How does a small helical protein grip a surface that is greasy in the middle and charged at the edges? The site in question, on a ChlI/MoxR AAA lid domain-containing protein from Acidobacteriota, sets small nonpolar side chains among tyrosines and arginines. A binder has to exclude water from the nonpolar part while giving the polar groups suitable partners. All structures and effects on binding described here are computed, not measured.

Target sequence: MTQIRVDDSLLDYIMAIVEATRHSEFLPIGVSPRGSIALRRAAQALAYYEGRDYCIPDDIKRLVLPVLAHRVIVSSKYSSPHKRSDEAEAILAEILRNIEVPL

Starting binder, a minibinder of 87 residues: DEELVILFIVLIADLQDKAEQFQDAKSSNGKDKKSWKKIKKKFKRYQKKIKAEIKKLAKKFSPKEKKKFKHILDKLDKIDEEILEID

Folding the sequences together gives this model.
């Protein structure tokens, strides 16, 4: 089985994203440690599909929304009750925009 | 099709996460057999549903994509309550 390399800088990038979701005023419940593992696994699968044996920052960026949007809860103060996947995606996109991409 | 591949990847990650949650619950809830039976039934129903969705999506894959993900697809057919390991 070919192992897909994830540099420490990309692991730090993943963790920075996850930590930002846990400190966002818009997200009373952010992404758990399981969510960071899920994002890393998904990024490795995408790299594998694209014929690489290593991840790149774009693998993380493309997967943040589809992997993490359902793993957060949006504040009722900023959304209608219960579910607004569009709101979660907008909040995550803003978080992603504000975190420095490695390399 | 890149969108199909991304959706497949997301569904696999979700199935793996749920399987891990199930294993954690199994380790933690050994004392209450009635509650455990309910959790196990709910997980098996979810697993069956998600496996069906993944297979439906995989039918739209090209022959190259099917070959590339064959290992995962074969594991999916055989895994009942175990965690699916990442490629």
């Amino acid at each position: 089985m070919t192992q897909i390399r994830v540099d420490d800088s990309l692991l730090d990038y993943i963790m920075a994203i996850v930590e930002a979701t846990r400190h966002s005023e818009f997200l009373p419940i952010g992404v758990s440690p399981r969510g960071s593992i899920a994002l890393r696994r998904a990024a490795q699968a995408l790299a594998y599909y694209e014929g690489r044996d290593y991840c790149i920052p774009d693998d993380i960026k493309r997967l943040v929304l589809p992997v993490l949007a359902h793993r957060v809860i949006v504040s009722s103060k900023y959304s209608s009750p219960h579910k607004r996947s569009d709101e979660a995606e907008a909040i995550l996109a803003e978080i992603l925009r504000n975190i420095e991409v490695p390399l | 099709d890149e969108e199909l591949v991304i959706l497949f990847i997301v569904l696999i990650a979700d199935l793996q996460d749920k399987a891990e949650q199930f294993q954690d619950a199994k380790s933690s809830n050994g004392k209450d057999k009635k509650s455990w039976k309910k959790i196990k039934k709910k997980f098996k129903r979810y697993q069956k549903k998600i496996k069906a969705e993944i297979k439906k999506l995989a039918k739209k894959f090209s022959p190259k994509e099917k070959k590339k993900f064959k290992h995962i697809l074969d594991k999916l057919d055989k895994i009942d309550e175990e965690i699916l390991e990442i490629d």

At the start, the binder's first helix lays I9 and V10 against the target's A42, A45, L46 and P66. Its acidic D17, E20 and D24 pair with arginines among the target's R34, R41 and R71. The binder's third helix meets the target's Y48 and Y49.

What does the edit Q21S do in the binder's first helix?

Result: Predicted binding is essentially unchanged. Glutamine rests against the target's R34, whereas the shorter serine only grazes it, so this contact seems to contribute little. The starting binder remains the best design so far.

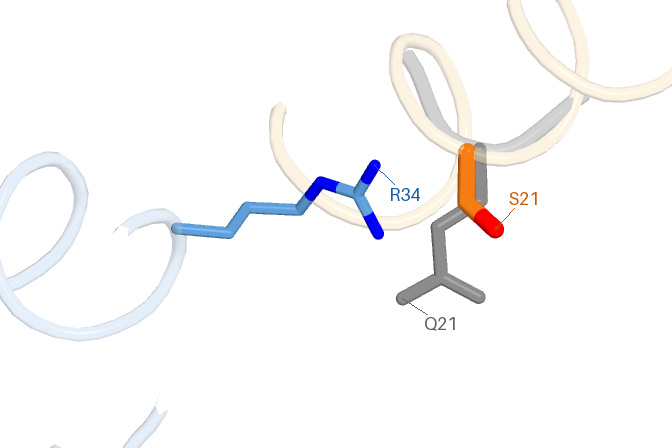
The Q21S edit near the target's R34, with the old side chain in gray, the new one in orange and target residues in blue. Only one of the repeated predictions is pictured each time, with dashes for its possible hydrogen bonds; the discussion ignores those that don't recur across predictions.

Does K68R, in the third helix, make a difference?

Result: Predicted affinity is far lower. The lysine lies against the target's Y48 and Y49 and hydrogen bonds with Y48. Arginine keeps the positive charge in a broader group, but this variant cannot be placed reliably on the target, which leaves the cause open.

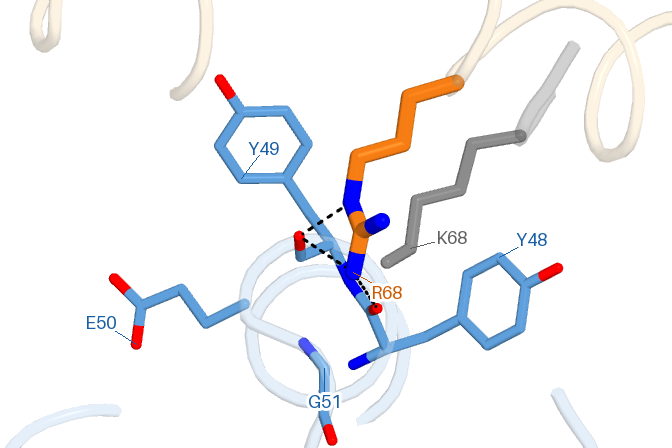
The K68R edit with the target's Y48, Y49, E50 and G51.

How do E65Q and H71P fare together in that helix?

Result: The pair is expected to hurt, and the variant's binding position is uncertain. Before the edits, E65 hydrogen bonds to the target's Y49, while H71 has no stable partner. Proline lacks the backbone NH that a helix needs, making it a suspect, though the variant does not separate the two edits.

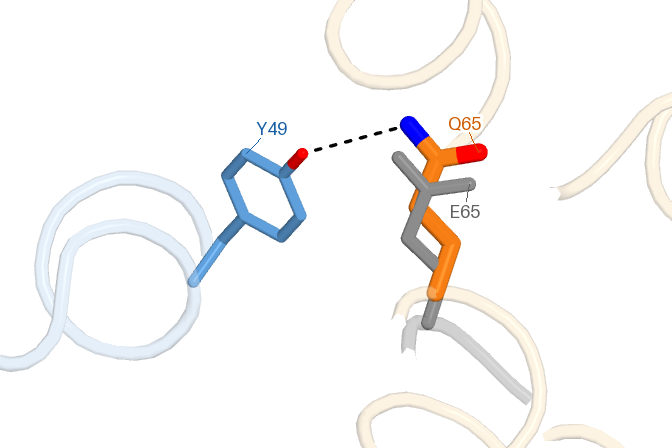
The E65Q edit beside the target's Y49.

What about K68H?

Result: This edit is predicted to diminish binding sharply, and no dependable arrangement of the complex emerges. Histidine is shorter than lysine and mostly neutral, so it may be unable to reproduce the contacts with the target's Y48 and Y49.

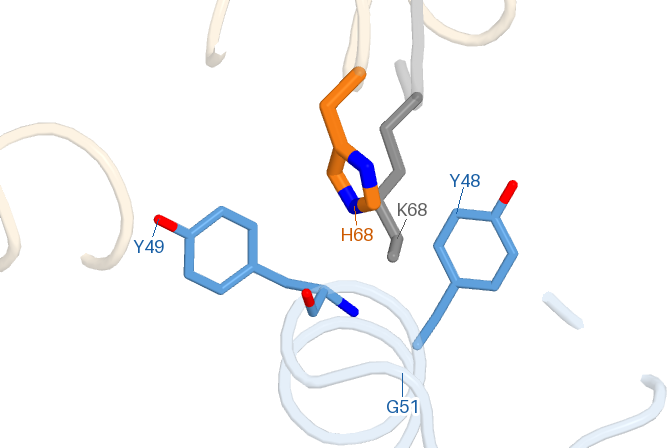
The K68H edit with the target's Y48, Y49 and G51.

What follows from E2D in the first helix and K70R in the third, both preserving charge?

Result: The variant underperforms in silico. E2 forms a salt bridge with the target's R62, which the shorter aspartate scarcely reaches. Position 70 makes no lasting contact either way. The binder's K68 also loses its bond to the target's Y48 backbone, and F69 loses touch with Y48. Lost reach is a plausible cause, but K70R may contribute.

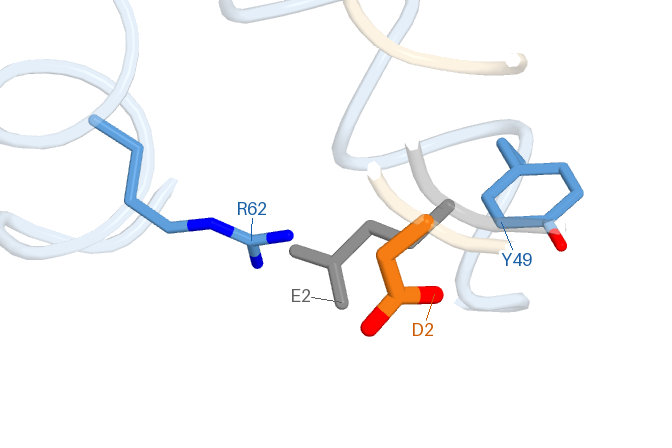
The E2D edit near the target's Y49 and R62.

What happens with A13V, midway along the first helix?

Result: Predicted binding is greatly improved. Alanine only brushes the target's A38 and R71, whereas valine nestles against A38, R41 and A42. The binder's I6 also gains contact with the target's P66. The two extra methyl groups probably fill space left open by the target's small alanines. With A13V carried forward, this becomes the best design so far.

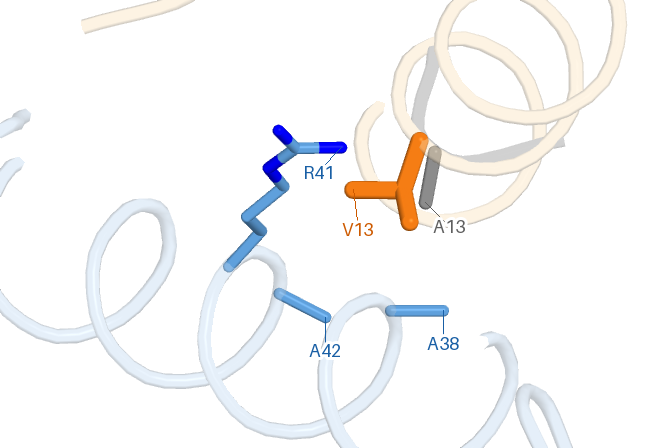
The A13V edit with the target's A38, R41 and A42.

How does the first helix respond to V13F with D17P?

Result: Predicted affinity is much lower, and the variant has no trustworthy placement. Phenylalanine may overfill the space that valine occupies beside the target's A38 and A42. Proline removes the acid that pairs with the target's R34 and R71 and may also distort the helix. Either could be responsible.

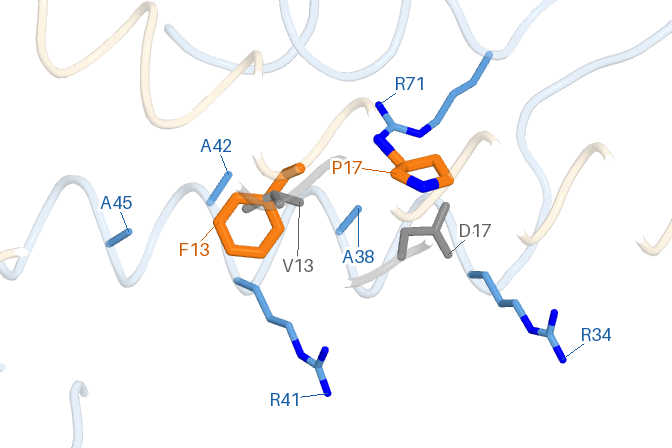
The V13F and D17P edits with the target's R34, A38, R41, A42, A45 and R71.

What do E65M and F69N do to the third helix's side of the interface?

Result: Predicted binding is reduced. Methionine still touches the target's Y49 but loses glutamate's hydrogen bond. Asparagine supplies a hydrogen bond to Y49 while giving up phenylalanine's contact with Y48. The binder's F8, I9 and K68 gain interactions with Y49, and K68's backbone loses its bond to Y48. Extra contact with one tyrosine apparently does not replace a hold on both.

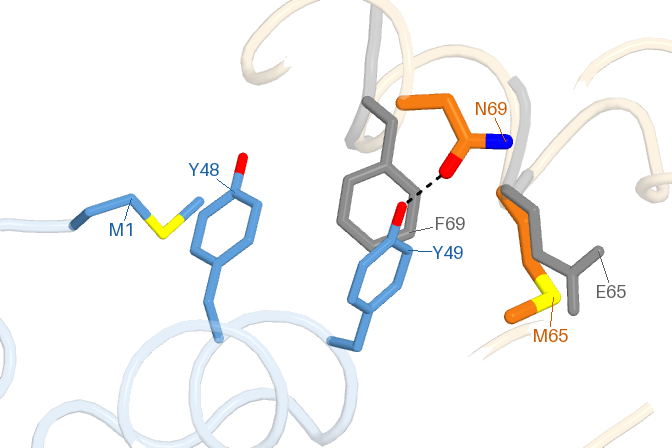
The F69N and E65M edits with the target's M1, Y48 and Y49.

What of D24Y in the first helix, paired with I86V in the binder's tail?

Result: There is no appreciable predicted change. Tyrosine forfeits a salt bridge to the target's R34, and valine loses a faint touch on the target's M1. The D24 bridge looks dispensable, perhaps because D17 also pairs with R34. Neither edit is kept.

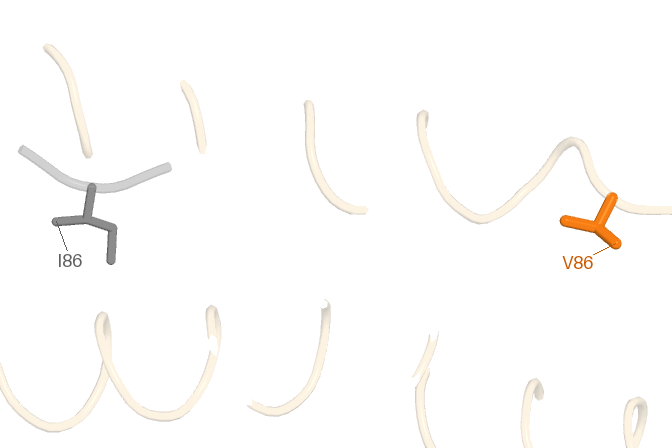
The I86V edit, with the old binder overlaid on the new pose and no target residue near enough to draw.

How does E65Q behave alone, now that valine occupies position 13?

Result: Predicted affinity stays about level, and the edit is not adopted. Glutamine lies against the target's Y49 and hydrogen bonds to it just as glutamate does, so the charge appears unnecessary. That points toward H71P in the earlier pair, although the background has changed since.

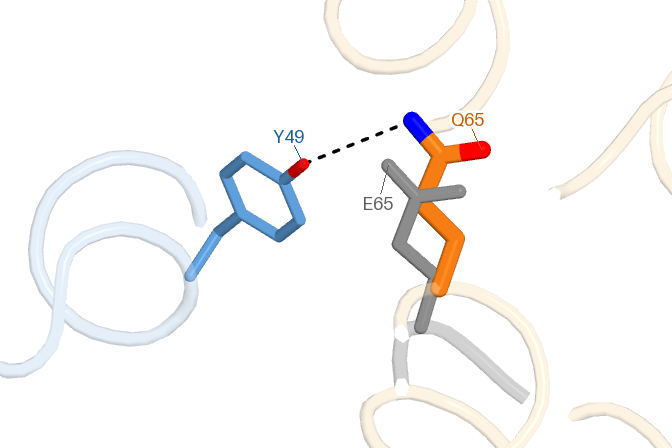
The E65Q edit next to the target's Y49.

What if D17W and K68Y put an aromatic ring on each contacting helix?

Result: The combination is expected to hurt severely, and where the variant sits becomes uncertain. Tryptophan cannot make aspartate's salt bridges to the target's R34 and R71, and tyrosine replaces a flexible cation beside the target's Y48 with a rigid ring. Their separate effects are unknown.

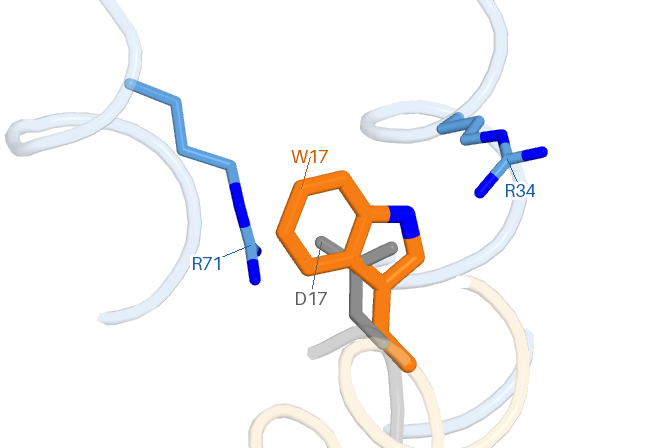
The D17W edit with the target's R34 and R71.

And E20W on its own, in the first helix?

Result: Predicted affinity is lower. Glutamate forms a salt bridge with the target's R41, while tryptophan leans on I37 and R41. The new surface contact seems a poor exchange for the charge pair.

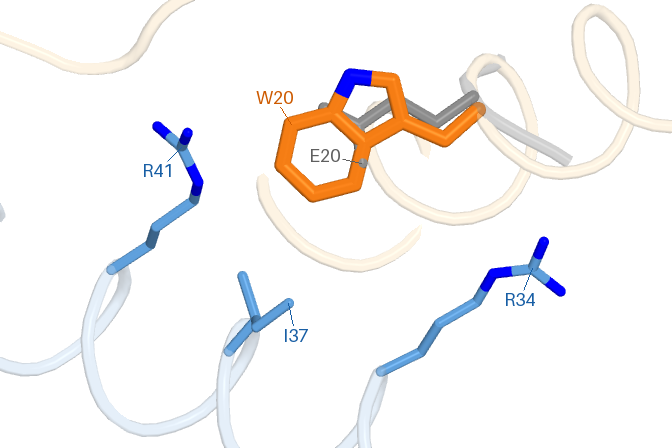
The E20W edit with the target's R34, I37 and R41.

What comes of combining V5A, in the first helix, with K68R?

Result: The variant outperforms the best design so far in silico and takes its place, so both edits carry forward. Alanine still touches the target's Y49, and arginine keeps lysine's interactions with Y48 and Y49. The binder's K64 gains contact with Y49, while F69 loses Y48.

The contacts do not clearly explain the gain, and neither edit can claim it alone. Since K68R fared so poorly in the starting binder, its effect seems to depend on the surroundings, which now include A5 and V13.

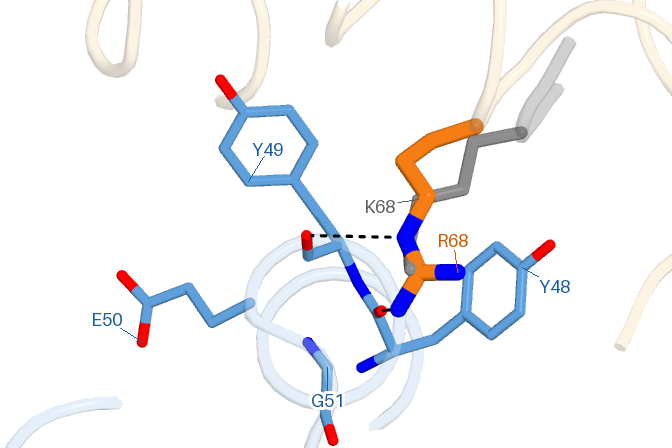
The K68R edit among the target's Y48, Y49, E50 and G51.

Where do K64V and R68K, both in the third helix, lead?

Result: Together they are predicted to diminish binding. Valine loses K64's contact with the target's Y49. The restored lysine at 68 hydrogen bonds to Y48 and the Y49 backbone but no longer nestles against the tyrosines. The binder's I6 also leaves the target's L63 and P66, suggesting a wider shift that cannot be assigned to either edit.

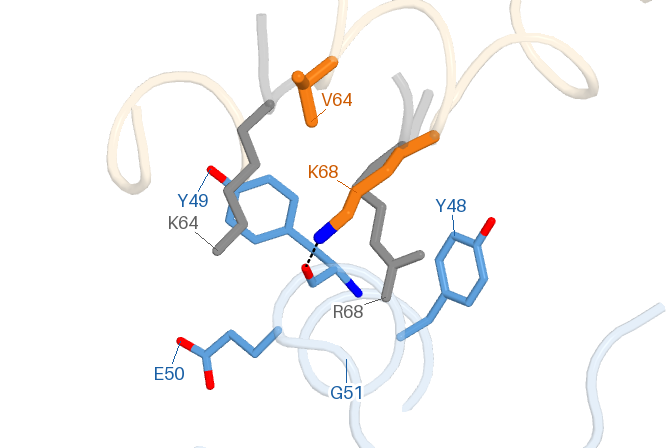
The R68K and K64V edits with the target's Y48, Y49, E50 and G51.

What is the effect of I6R, early in the first helix?

Result: Predicted binding is greatly reduced. Isoleucine covers the target's L63 and P66, whereas arginine finds no stable partner, and the binder's K64 loses the target's Y49. A charged group is probably ill suited to this nonpolar patch, especially with the target's R62 nearby.

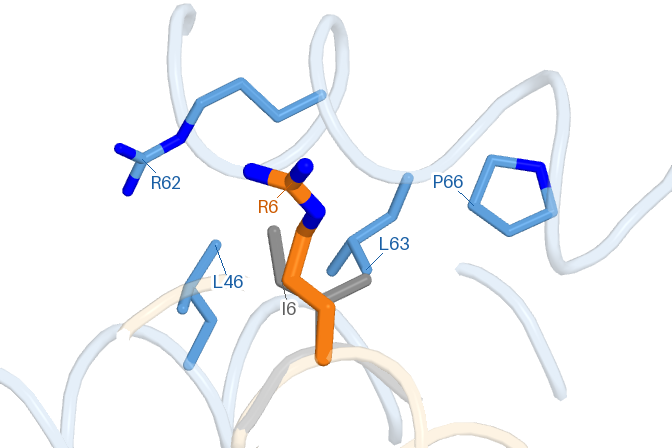
The I6R edit with the target's L46, R62, L63 and P66.

How does E20H compare with the best design so far?

Result: It underperforms by a wide margin in silico. Histidine loses the salt bridge to the target's R41 and makes no consistent contact in return. Farther along the helix, I6 comes away from the target's L63 and P66, so the bridge may help seat the whole helix.

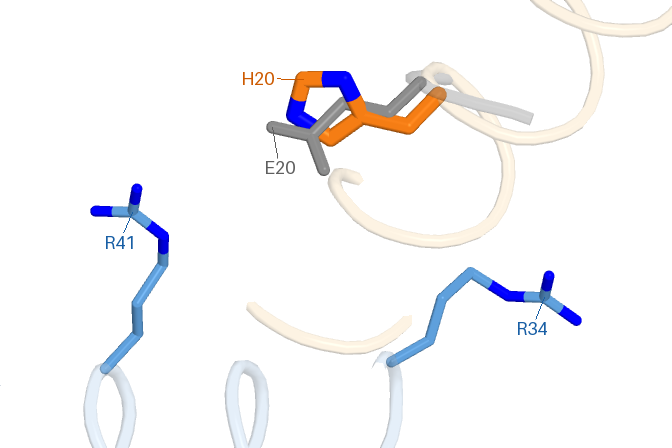
The E20H edit near the target's R34 and R41.

What do K64L in the third helix and I86T in the tail bring?

Result: Predicted affinity drops steeply. Leucine does not keep lysine's contact with the target's Y49, and threonine loses a marginal touch on the target's T2. The binder's E65 no longer rests against Y49, and R68's backbone loses its bond to Y48. Disruption around the tyrosines points to K64L, though it is not isolated.

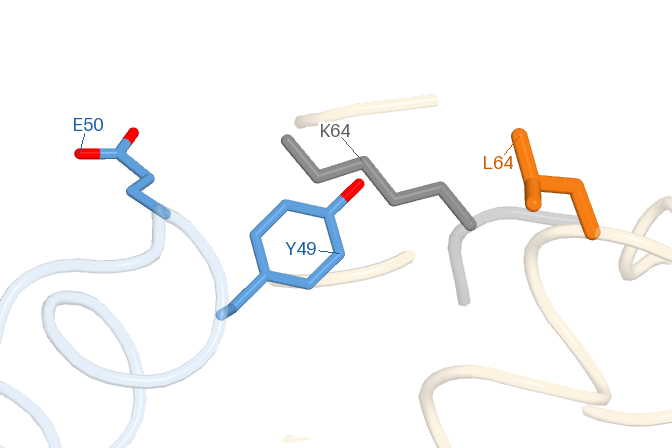
The K64L edit with the target's Y49 and E50.

What happens when E20D is paired with K70R?

Result: The pair is expected to hurt badly. Aspartate retains the salt bridge to the target's R41, and position 70 still has no steady partner. Yet K64 loses the target's Y49, and R68's backbone loses its bond to Y48. The shorter acid might pull the binder out of position, but K70R appears in both weakened variants that test shorter acids and cannot be excluded.

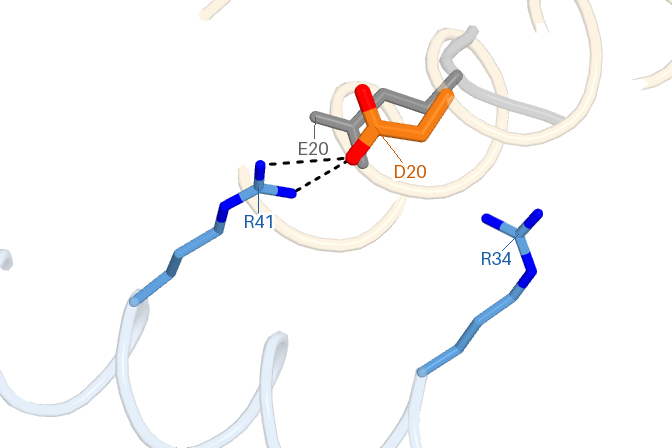
The E20D edit with the target's R34 and R41.

How do E2N and K64E play out across the two helices?

Result: Predicted binding is reduced. Asparagine trades the salt bridge with the target's R62 for contact with Y49 and a hydrogen bond to E50, removing a close pairing of like charges. Glutamate at 64 loses Y49. The binder's I6 also leaves P66, and R68's backbone loses its bond to Y48. These losses seem to outweigh the relief, with the blame unresolved between the edits.

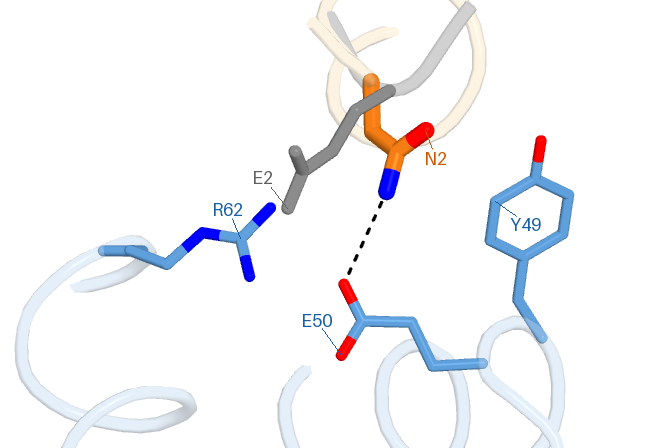
The E2N edit with the target's Y49, E50 and R62.

The best design overall carries V5A, A13V and K68R. It far outperforms the start in silico, and its interface is predicted with confidence.

Final sequence: DEELAILFIVLIVDLQDKAEQFQDAKSSNGKDKKSWKKIKKKFKRYQKKIKAEIKKLAKKFSPKEKKRFKHILDKLDKIDEEILEID

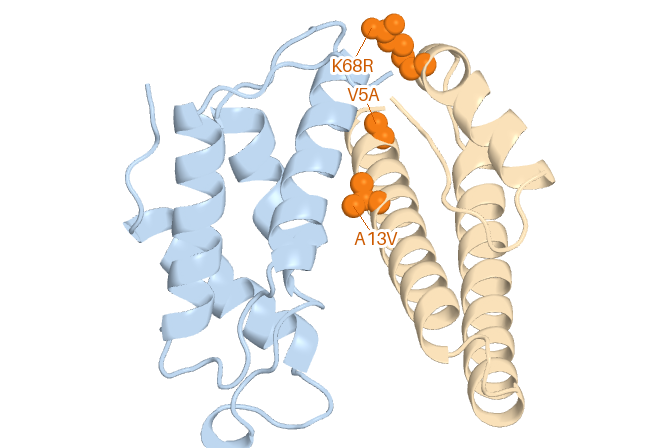
The final complex, with the target in pale blue, the binder in pale orange and side chains that differ from the start as orange spheres.

So what does this target want? The predictions favor a nonpolar stripe along the binder's first helix: I6 against the target's L63 and P66, I9 against A42, A45 and L46, V10 against P66, and a compact, branched V13 against A38, R41 and A42. Valine at 13 is the clearest single gain.

Around that stripe, they favor acids facing the target's arginines, especially glutamate at 20 for R41. E2 pairs with R62, D14 with R71, and D17 with R34 and R71, although none of these is tested alone. Binder positions 21 and 24 appear more forgiving.

At the target's Y48 and Y49, the predictions favor long, flexible cations at binder positions 64 and 68, with arginine at 68 in the company of A5 and V13. They also favor keeping F69 and a hydrogen bonding glutamate or glutamine at 65. They argue against charge at 6, rings at 20 or 68 and, more tentatively, proline in the contacting helices, a large aromatic at 13 or shorter acids at 2 and 20.